# Side-chain replacements in a minibinder against a response regulator receiver domain

The target is a response regulator receiver domain-containing protein from Bacillales.

Target sequence: MIVEDDRKIAGYLYDFIEKYGYDVLTVDNFENLMDSFRAFRPDLVLLDINLPSFDGFYWCRQIRLESICPVIFISARTGEMDQVMALENGGDDFITKPFHPDVVMAKIRSQVRRAYGEYAVAHQERILQEEGTA

Starting minibinder: MSPSEILIAYLRRERRYLRRVSPSMRRFLNRVMRRRGGRPPSDDQARDLVILMRYLARRYGEAFAREYARQQYGMDDEDLDELFRLLREE

Modelled complex:
Amino acid sequence: MIVEDDRKIAGYLYDFIEKYGYDVLTVDNFENLMDSFRAFRPDLVLLDINLPSFDGFYWCRQIRLESICPVIFISARTGEMDQVMALENGGDDFITKPFHPDVVMAKIRSQVRRAYGEYAVAHQERILQEEGTA
Amino acid sequence: MSPSEILIAYLRRERRYLRRVSPSMRRFLNRVMRRRGGRPPSDDQARDLVILMRYLARRYGEAFAREYARQQYGMDDEDLDELFRLLREE
């Protein structure tokens, strides 16, 4: 699940992550992200810190109240307070903007393997080969 | 215990005691969020904001909590003075 209010960045993430065989949702309702989370039931969330109304740290806390789903923060900001808040809110990893697709995919694979094991990664790739889409 | 586990445990515990923010706090948050062009927070969002501000002030000091609120919610010095005055009343 991709939570990013910049449509160009969200589309870029969608395109290369889907190409690697993942089923991808880009969130378009930032007022109630938890509806999308519960409906899509993601195995991983990419979560921008800068969002309308409430920040990504707020939404990470909402996710953590009901799930251990891996959360990777996306940030253009690297200030000392942002680093403290990333640690306090328990993101599993972070990606700084601008980012390289290979780094993003490496972090996604690492978090999926840690949370669900290597079988989960191999199983997802096998399904895509059989269906043509995720 | 990781920092995130501490914060989440604190949030769960404090939610049991703080179900709604005071009417004064509610009006304050509604005003600040409307001034930023956003919608008023829900009762749950307002409550969780108050809990977070108390947590940050306790763990990192009031100066850190003020700077977070300034950066994330666009609060000026007058807003921050009112916020922390209202937090003492909650």
């Amino acid at each position: 699940m991709i939570v990013e209010d910049d449509r160009k960045i969200a589309g870029y993430l969608y395109d290369f992550i889907e190409k690697y065989g993942y089923d991808v949702l880009t969130v378009d309702n930032f007022e109630n992200l938890m509806d999308s989370f519960r409906a899509f039931r993601p195995d991983l969330v990419l979560l921008d810190i800068n969002l309308p109304s409430f920040d990504g740290f707020y939404w990470c806390r909402q996710i953590r109240l009901e799930s251990i789903c891996p959360v990777i923060f996306i940030s253009a900001r690297t200030g000392e307070m942002d680093q403290v808040m990333a640690l306090e809110n328990g993101g599993d990893d972070f990606i700084t903007k601008p980012f390289h697709p290979d780094v993003v995919m490496a972090k996604i694979r690492s978090q999926v393997r840690r949370a669900y094991g290597e079988y989960a990664v191999a199983h997802q790739e096998r399904i895509l080969q059989e269906e043509g889409t995720a | 215990m990781s920092p995130s586990e501490i914060l989440i445990a604190y949030l769960r515990r404090e939610r049991r005691y703080l179900r709604r923010v005071s009417p004064s706090m509610r009006r304050f948050l509604n005003r600040v969020m409307r001034r930023r062009g956003g919608r008023p927070p829900s009762d749950d969002q307002a409550r969780d904001l108050v809990i977070l501000m108390r947590y940050l002030a306790r763990r990192y000091g009031e100066a850190f909590a003020r700077e977070y609120a300034r950066q994330q919610y666009g609060m000026d010095d007058e807003d921050l003075d009112e916020l922390f005055r209202l937090l003492r009343e909650e």

All structures and outcomes described here are computed predictions, and none has been checked by experiment.

1. With I8M, in helix 1, the binder is predicted to bind more tightly than the starting design, and the replacement is kept. Ile8 rests against the target's Arg61 and Arg64, while methionine also reaches Leu65, probably because it is longer and more flexible. Elsewhere, the binder's Arg36 and Tyr73 gain hydrogen bonds to the target backbone, and its Arg12 and Arg15 lose hydrogen bonds.

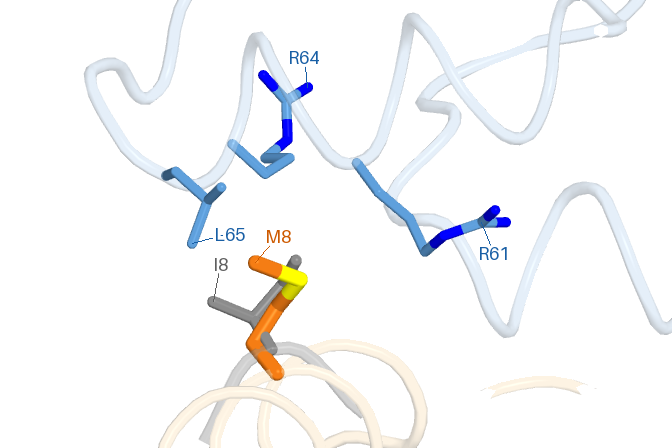
I8M beside target Arg61, Arg64 and Leu65, with the old side chain in gray, the new one in orange and target residues in blue. Only one of the repeated predictions is pictured each time, with dashes for its possible hydrogen bonds; the description keeps to bonds found in a majority of the models.

2. L49M, in helix 3, scores below the best design so far and is dropped. Both side chains touch the target's Phe54, but the more mobile methionine may make a less settled partner for the ring. Binder Arg36, Tyr68 and Gln72 also lose contacts, with target Leu51, Phe57 and Asp55 respectively.

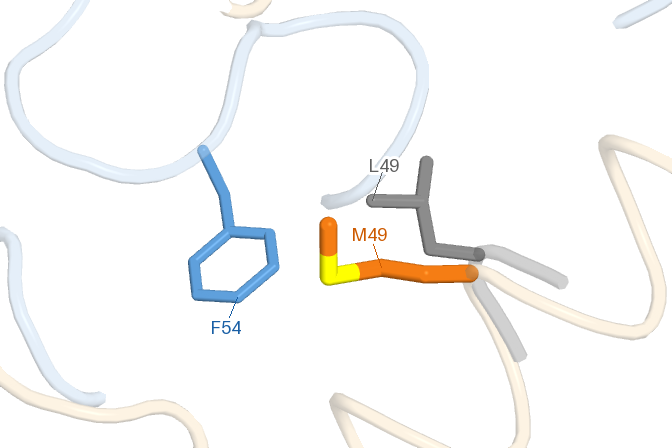
L49M beside target Phe54.

3. The combination of M33N, Y55N and Y73I scores far below the best design so far, and the variant cannot be placed reliably on the target. Binder Met33 (helix 2) and Tyr73 (helix 4) had both lain against target Phe54, with Tyr73 hydrogen-bonding to Asp55, while binder Tyr55 (helix 3) bonded to target Glu88. The replacements remove nonpolar surface and both tyrosine hydroxyls, but their effects cannot be separated.

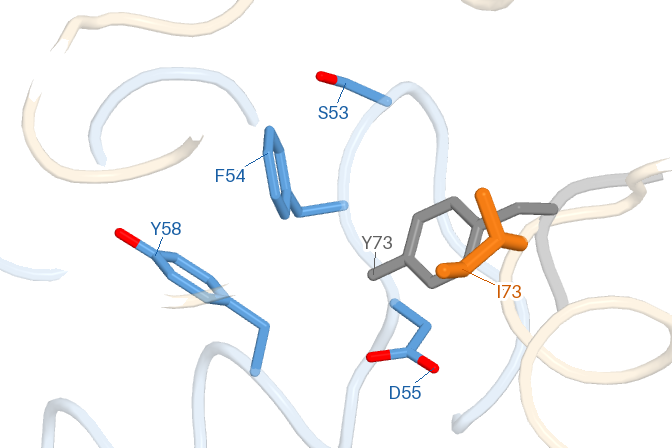
Y73I, overlaid on the earlier design's pose, with target Ser53, Phe54, Asp55 and Tyr58.

4. P23R, in helix 2, is predicted to weaken binding and is not kept. Neither side chain makes lasting contact with the target, so direct contacts do not explain the result. Binder Arg36 and Gln72 lose hydrogen bonds, perhaps because removing the rigid proline shifts the helices.

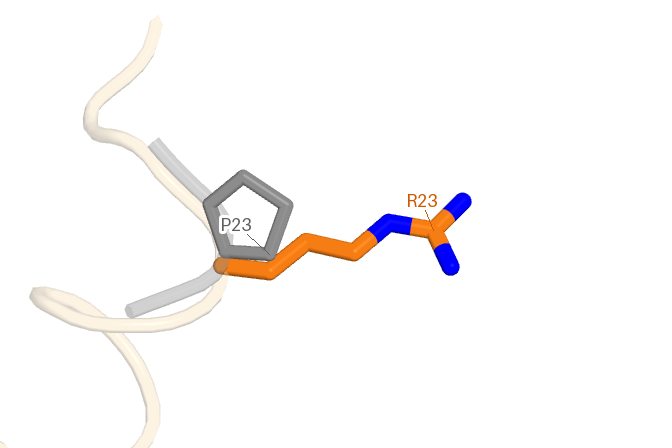
P23R, with no target residue near enough to be drawn.

5. Made together, L7K, R15F and Q72N score far below the best design so far, leaving no trustworthy model of the complex. In helix 1, Leu7 had touched the target's Arg61, Glu88 and Asn89, whereas Arg15 only grazed Gln62 and Leu65. Gln72, in helix 4, had hydrogen-bonded to target Asp55 and Arg77. A lysine near Arg61 could bring like charges together, though this step isolates no cause.

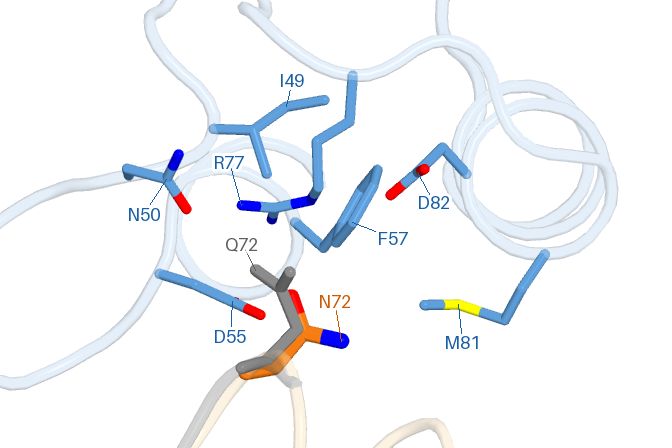
Q72N, overlaid on the earlier design's pose, with target residues including Asp55, Phe57 and Arg77.

6. L52H, in helix 3, is predicted to tighten binding and is carried forward. Histidine lies against the target's Arg61, as leucine did, and its flat, polar ring may better suit the guanidinium group. Binder Leu11, Arg15 and Asp48 gain contacts with target Arg61, Leu65 and Tyr58 respectively, although binder Arg36 gives up its bonds to the target backbone.

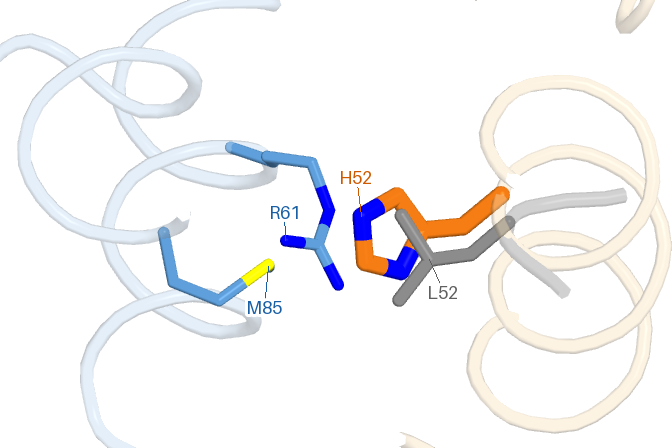
L52H beside target Arg61 and Met85.

7. The design carrying R12G is predicted to bind more weakly and is set aside. Arg12 reaches from helix 1 to hydrogen-bond with the backbone of the target's Arg64, which glycine cannot do. Glycine's flexibility may also destabilize the helix.

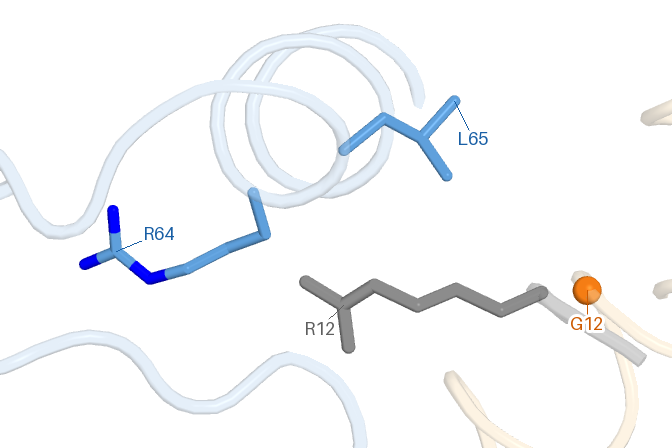
R12G beside target Arg64 and Leu65.

8. P3K, Q45V and H52R jointly score far below the best design so far, and the binder's position becomes uncertain. Pro3, in helix 1, had touched the target's Leu87 and Glu88. In helix 3, Gln45 lay against target Phe54 and Tyr58, and His52 against Arg61. An arginine facing Arg61 could be repelled, and valine is a poor helix former, but no single replacement can be blamed.

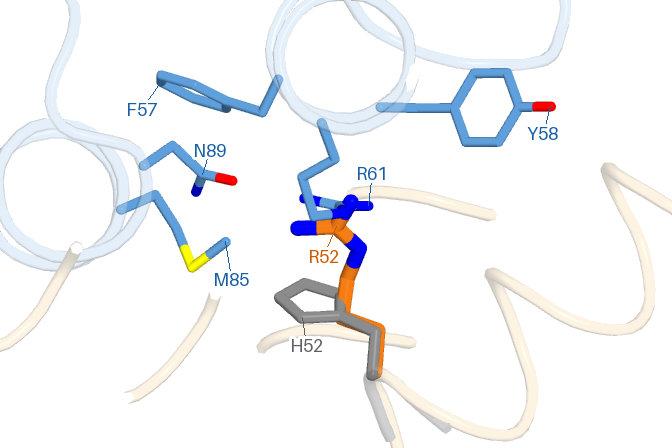
H52R, overlaid on the earlier design's pose, with target residues including Tyr58, Arg61 and Met85.

9. R15T, in helix 1, scores below the best design so far, so arginine stays. Arg15 leans on the target's Leu65, while threonine, presumably too short, finds no stable partner. Arg39, in a binder loop, also loses touch with target Glu31.

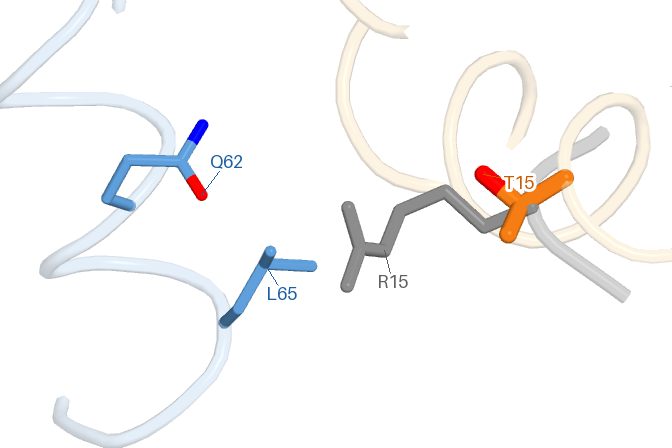
R15T beside target Gln62 and Leu65.

10. With M8Q, Q45W and Q72N, the binder is predicted to bind much more weakly and has no dependable placement. Met8 had covered the target's Arg61, Arg64 and Leu65, Gln45 had met Phe54 and Tyr58, and Gln72 had only brushed Asp55 and Arg77. Added polarity at binder position 8 or added bulk at 45 could each contribute.

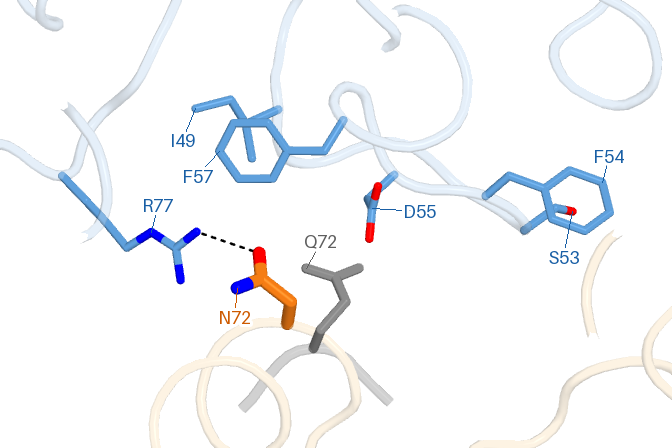
Q72N with target residues including Ile49, Asp55 and Arg77.

11. Taken alone, R15F scores below the best design so far and is discarded. Phenylalanine preserves arginine's contact with the target's Leu65, so the contacts leave the decline unexplained. Together with step 9, this suggests that a long, polar side chain suits this part of helix 1.

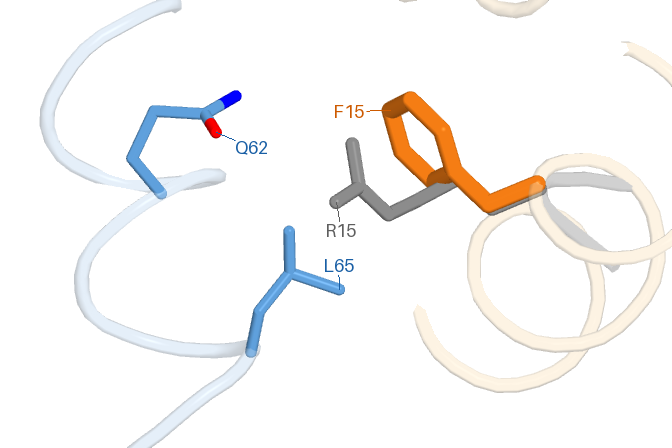
R15F beside target Gln62 and Leu65.

12. Weaker binding is predicted for Q45I, and glutamine is retained. Isoleucine still meets the target's Phe54 and Tyr58. Binder His52 and Gln72 gain hydrogen bonds to target Arg61 and Asp55, but the binder's loop residue Pro41 parts from Phe54. A side chain branched close to the backbone may fit awkwardly here in helix 3.

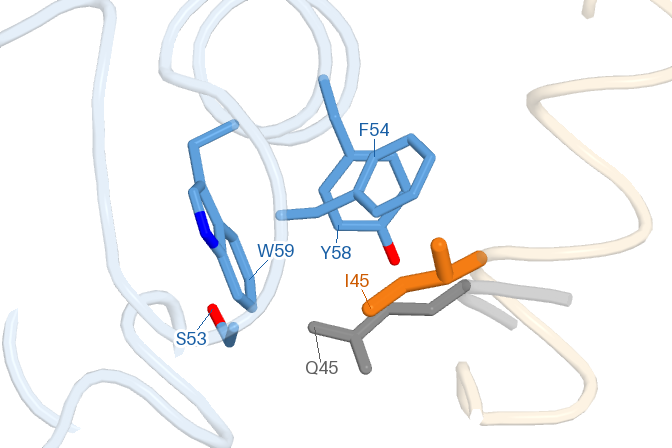
Q45I beside target Ser53, Phe54, Tyr58 and Trp59.

13. D48E, in helix 3, scores below the best design so far and goes no further. Asp48 touches the target's Tyr58, forms a salt bridge with Arg61 and hydrogen-bonds to Gln62. Glutamate keeps all but the Gln62 bond, suggesting that its extra methylene misplaces the carboxylate. Binder Leu11 and Leu56 also lose contact with target Leu65 and Met85 respectively.

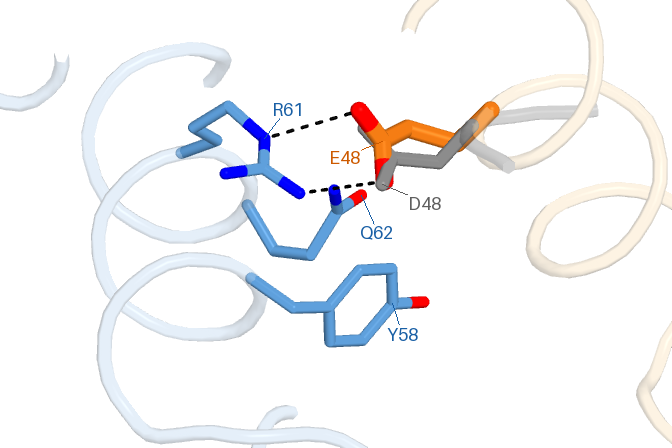
D48E beside target Tyr58, Arg61 and Gln62.

14. L7S, M8N and R15Q, all in helix 1, are together predicted to weaken binding greatly. Ser7 trades leucine's contact with the target's Asn89 for hydrogen bonding to Glu88. Asn8 keeps target Arg64 but loses Arg61 and Leu65, while Gln15 still touches Leu65. Binder Pro3 and Leu11 lose contacts too. The new polar bonds apparently cannot make up for the lost nonpolar packing.

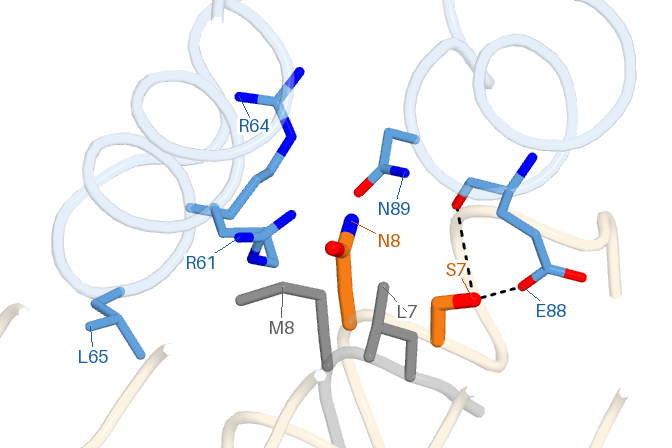
M8N and L7S beside target Arg61, Arg64, Leu65, Glu88 and Asn89.

15. The set of L49F, R59K and Q71K scores far above the best design so far, and all three are carried forward. In helix 3, Phe49 maintains the contact with the target's Phe54, and Lys59 the salt bridge with Glu88. Lys71, in helix 4, only skims target Met81, as glutamine did. Binder Met33 gains contact with target Ser53, and binder Arg36 regains its bonds to the backbone of Leu51 and Ser53, although binder Arg12 and Arg15 lose contacts. Pairing aromatic rings at Phe54 is a plausible benefit, but the credit belongs to the group.

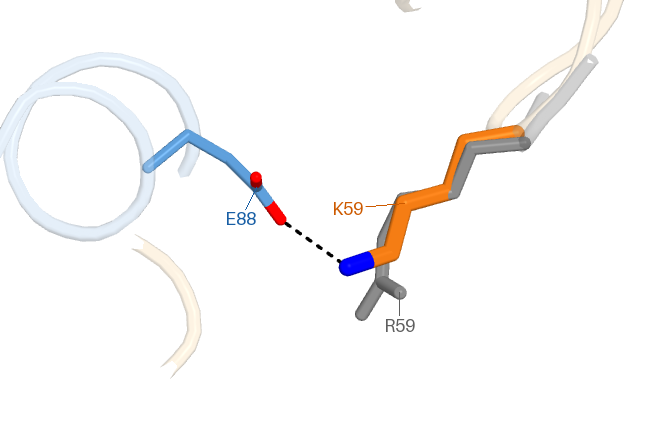
R59K beside target Glu88.

16. P3D, Q45R and Y60F together score far below the best design so far, with no convincing bound arrangement. Pro3 had touched the target's Leu87 and Glu88, and Gln45 its Phe54 and Tyr58. Tyr60, in helix 3, lay against target Val84 and hydrogen-bonded to Glu88. Phenylalanine lacks the hydroxyl for that bond, and an aspartate could repel Glu88, but neither effect is isolated.

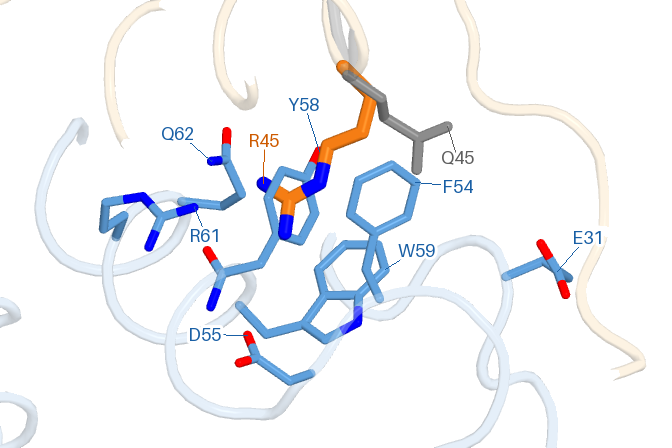
Q45R, overlaid on the earlier design's pose, with target residues including Phe54, Tyr58 and Arg61.

17. On its own, Q72N scores about level with the best design so far and is not adopted. The shorter amide still hydrogen-bonds to the target's Asp55, and exchanges a bond to the Ile49 backbone for one to Arg77. This tolerance suggests that the accompanying replacements drove the declines in steps 5 and 10, although those began from earlier designs.

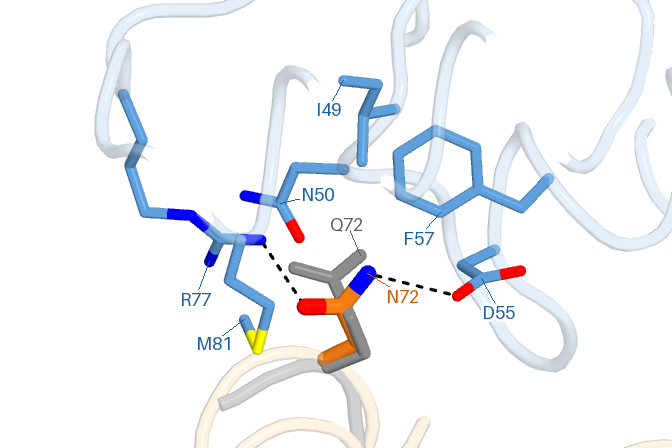
Q72N with target residues including Ile49, Asp55 and Arg77.

18. S4N, R39K and Q45A leave predicted binding essentially unchanged and are not taken up. In helix 1, Ser4 was at the fringe of the interface, whereas Asn4 contacts the target's Arg64, Asn89 and Gly90 and hydrogen-bonds to the backbone of Glu88 and Asn89. In the loop, Lys39 has only a slight hold on target Glu31, which arginine had rested against. Ala45 still touches target Phe54 and Tyr58. Gains and losses may cancel.

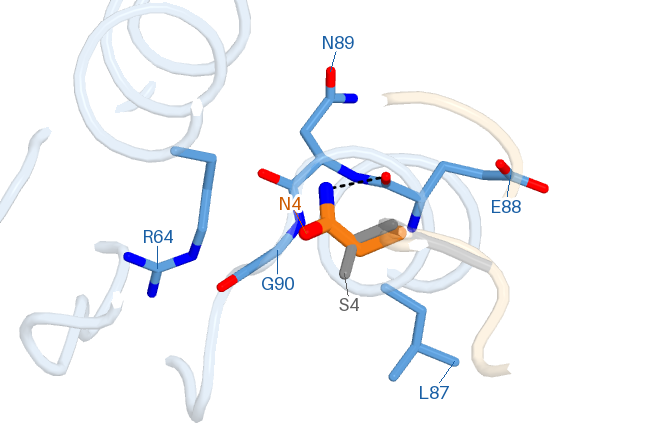
S4N beside target Arg64, Leu87, Glu88, Asn89 and Gly90.

19. Y73P, in helix 4, is predicted to bind much more weakly and is rejected. Tyr73 lies against the target's Phe54 and hydrogen-bonds to both the backbone and side chain of Asp55. Proline keeps none of this, and binder Arg36, Phe49 and Gln72 lose contacts as well. Both the missing phenol ring and distortion of the helix could be responsible.

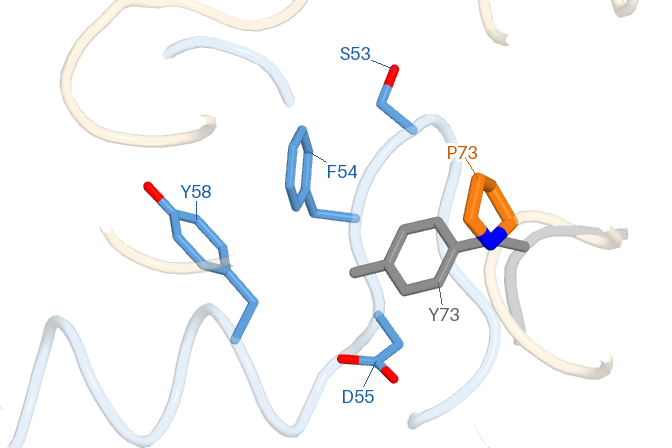
Y73P beside target Ser53, Phe54, Asp55 and Tyr58.

The best design overall comes from step 15 and carries I8M, L49F, L52H, R59K and Q71K. It scores far above the starting design, and its interface is modelled with confidence.

Final sequence: MSPSEILMAYLRRERRYLRRVSPSMRRFLNRVMRRRGGRPPSDDQARDFVIHMRYLARKYGEAFAREYARKQYGMDDEDLDELFRLLREE

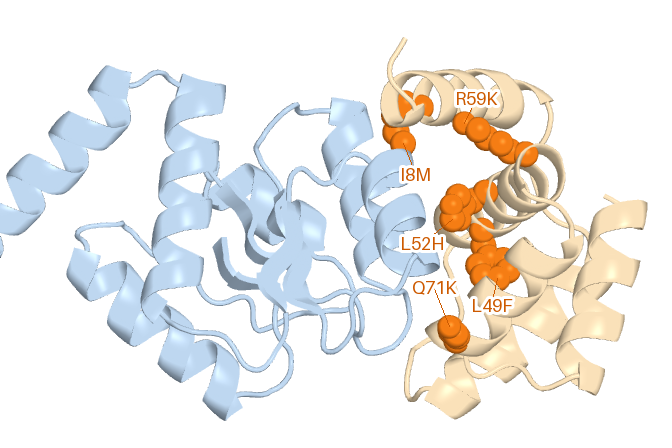
The whole final complex, with the target in pale blue, the binder in pale orange and side chains that differ from the start as orange spheres.

Around the target's Phe54 and Asp55, the predictions favor nonpolar and aromatic side chains supported by hydrogen bonds. Binder Met33, Pro41, Phe49 and Tyr73 surround Phe54, while Tyr68, Tyr73 and an amide at position 72 bond to Asp55. Binder Arg36 holds the neighboring target backbone.

Along the target's Arg61, Arg64 and Leu65, they favor methionine at binder position 8, histidine at 52 and arginine at 12 and 15. The short aspartate at binder position 48 is preferred, probably because it engages both target Arg61 and Gln62.

On the target's Met81, Val84 and Met85, the model places nonpolar side chains such as binder Leu56 and Phe64, which were never varied. Target Glu88 is met by a positive charge at binder position 59 and by tyrosines at 55 and 60, which were replaced only in groups.

The single replacements argue against proline at binder position 73, glycine at 12, threonine or phenylalanine at 15, arginine at 23, isoleucine at 45, glutamate at 48 and methionine at 49. Less directly, the grouped replacements caution against polar residues at binder positions 7 and 8 and against positive charges facing the target's Arg61.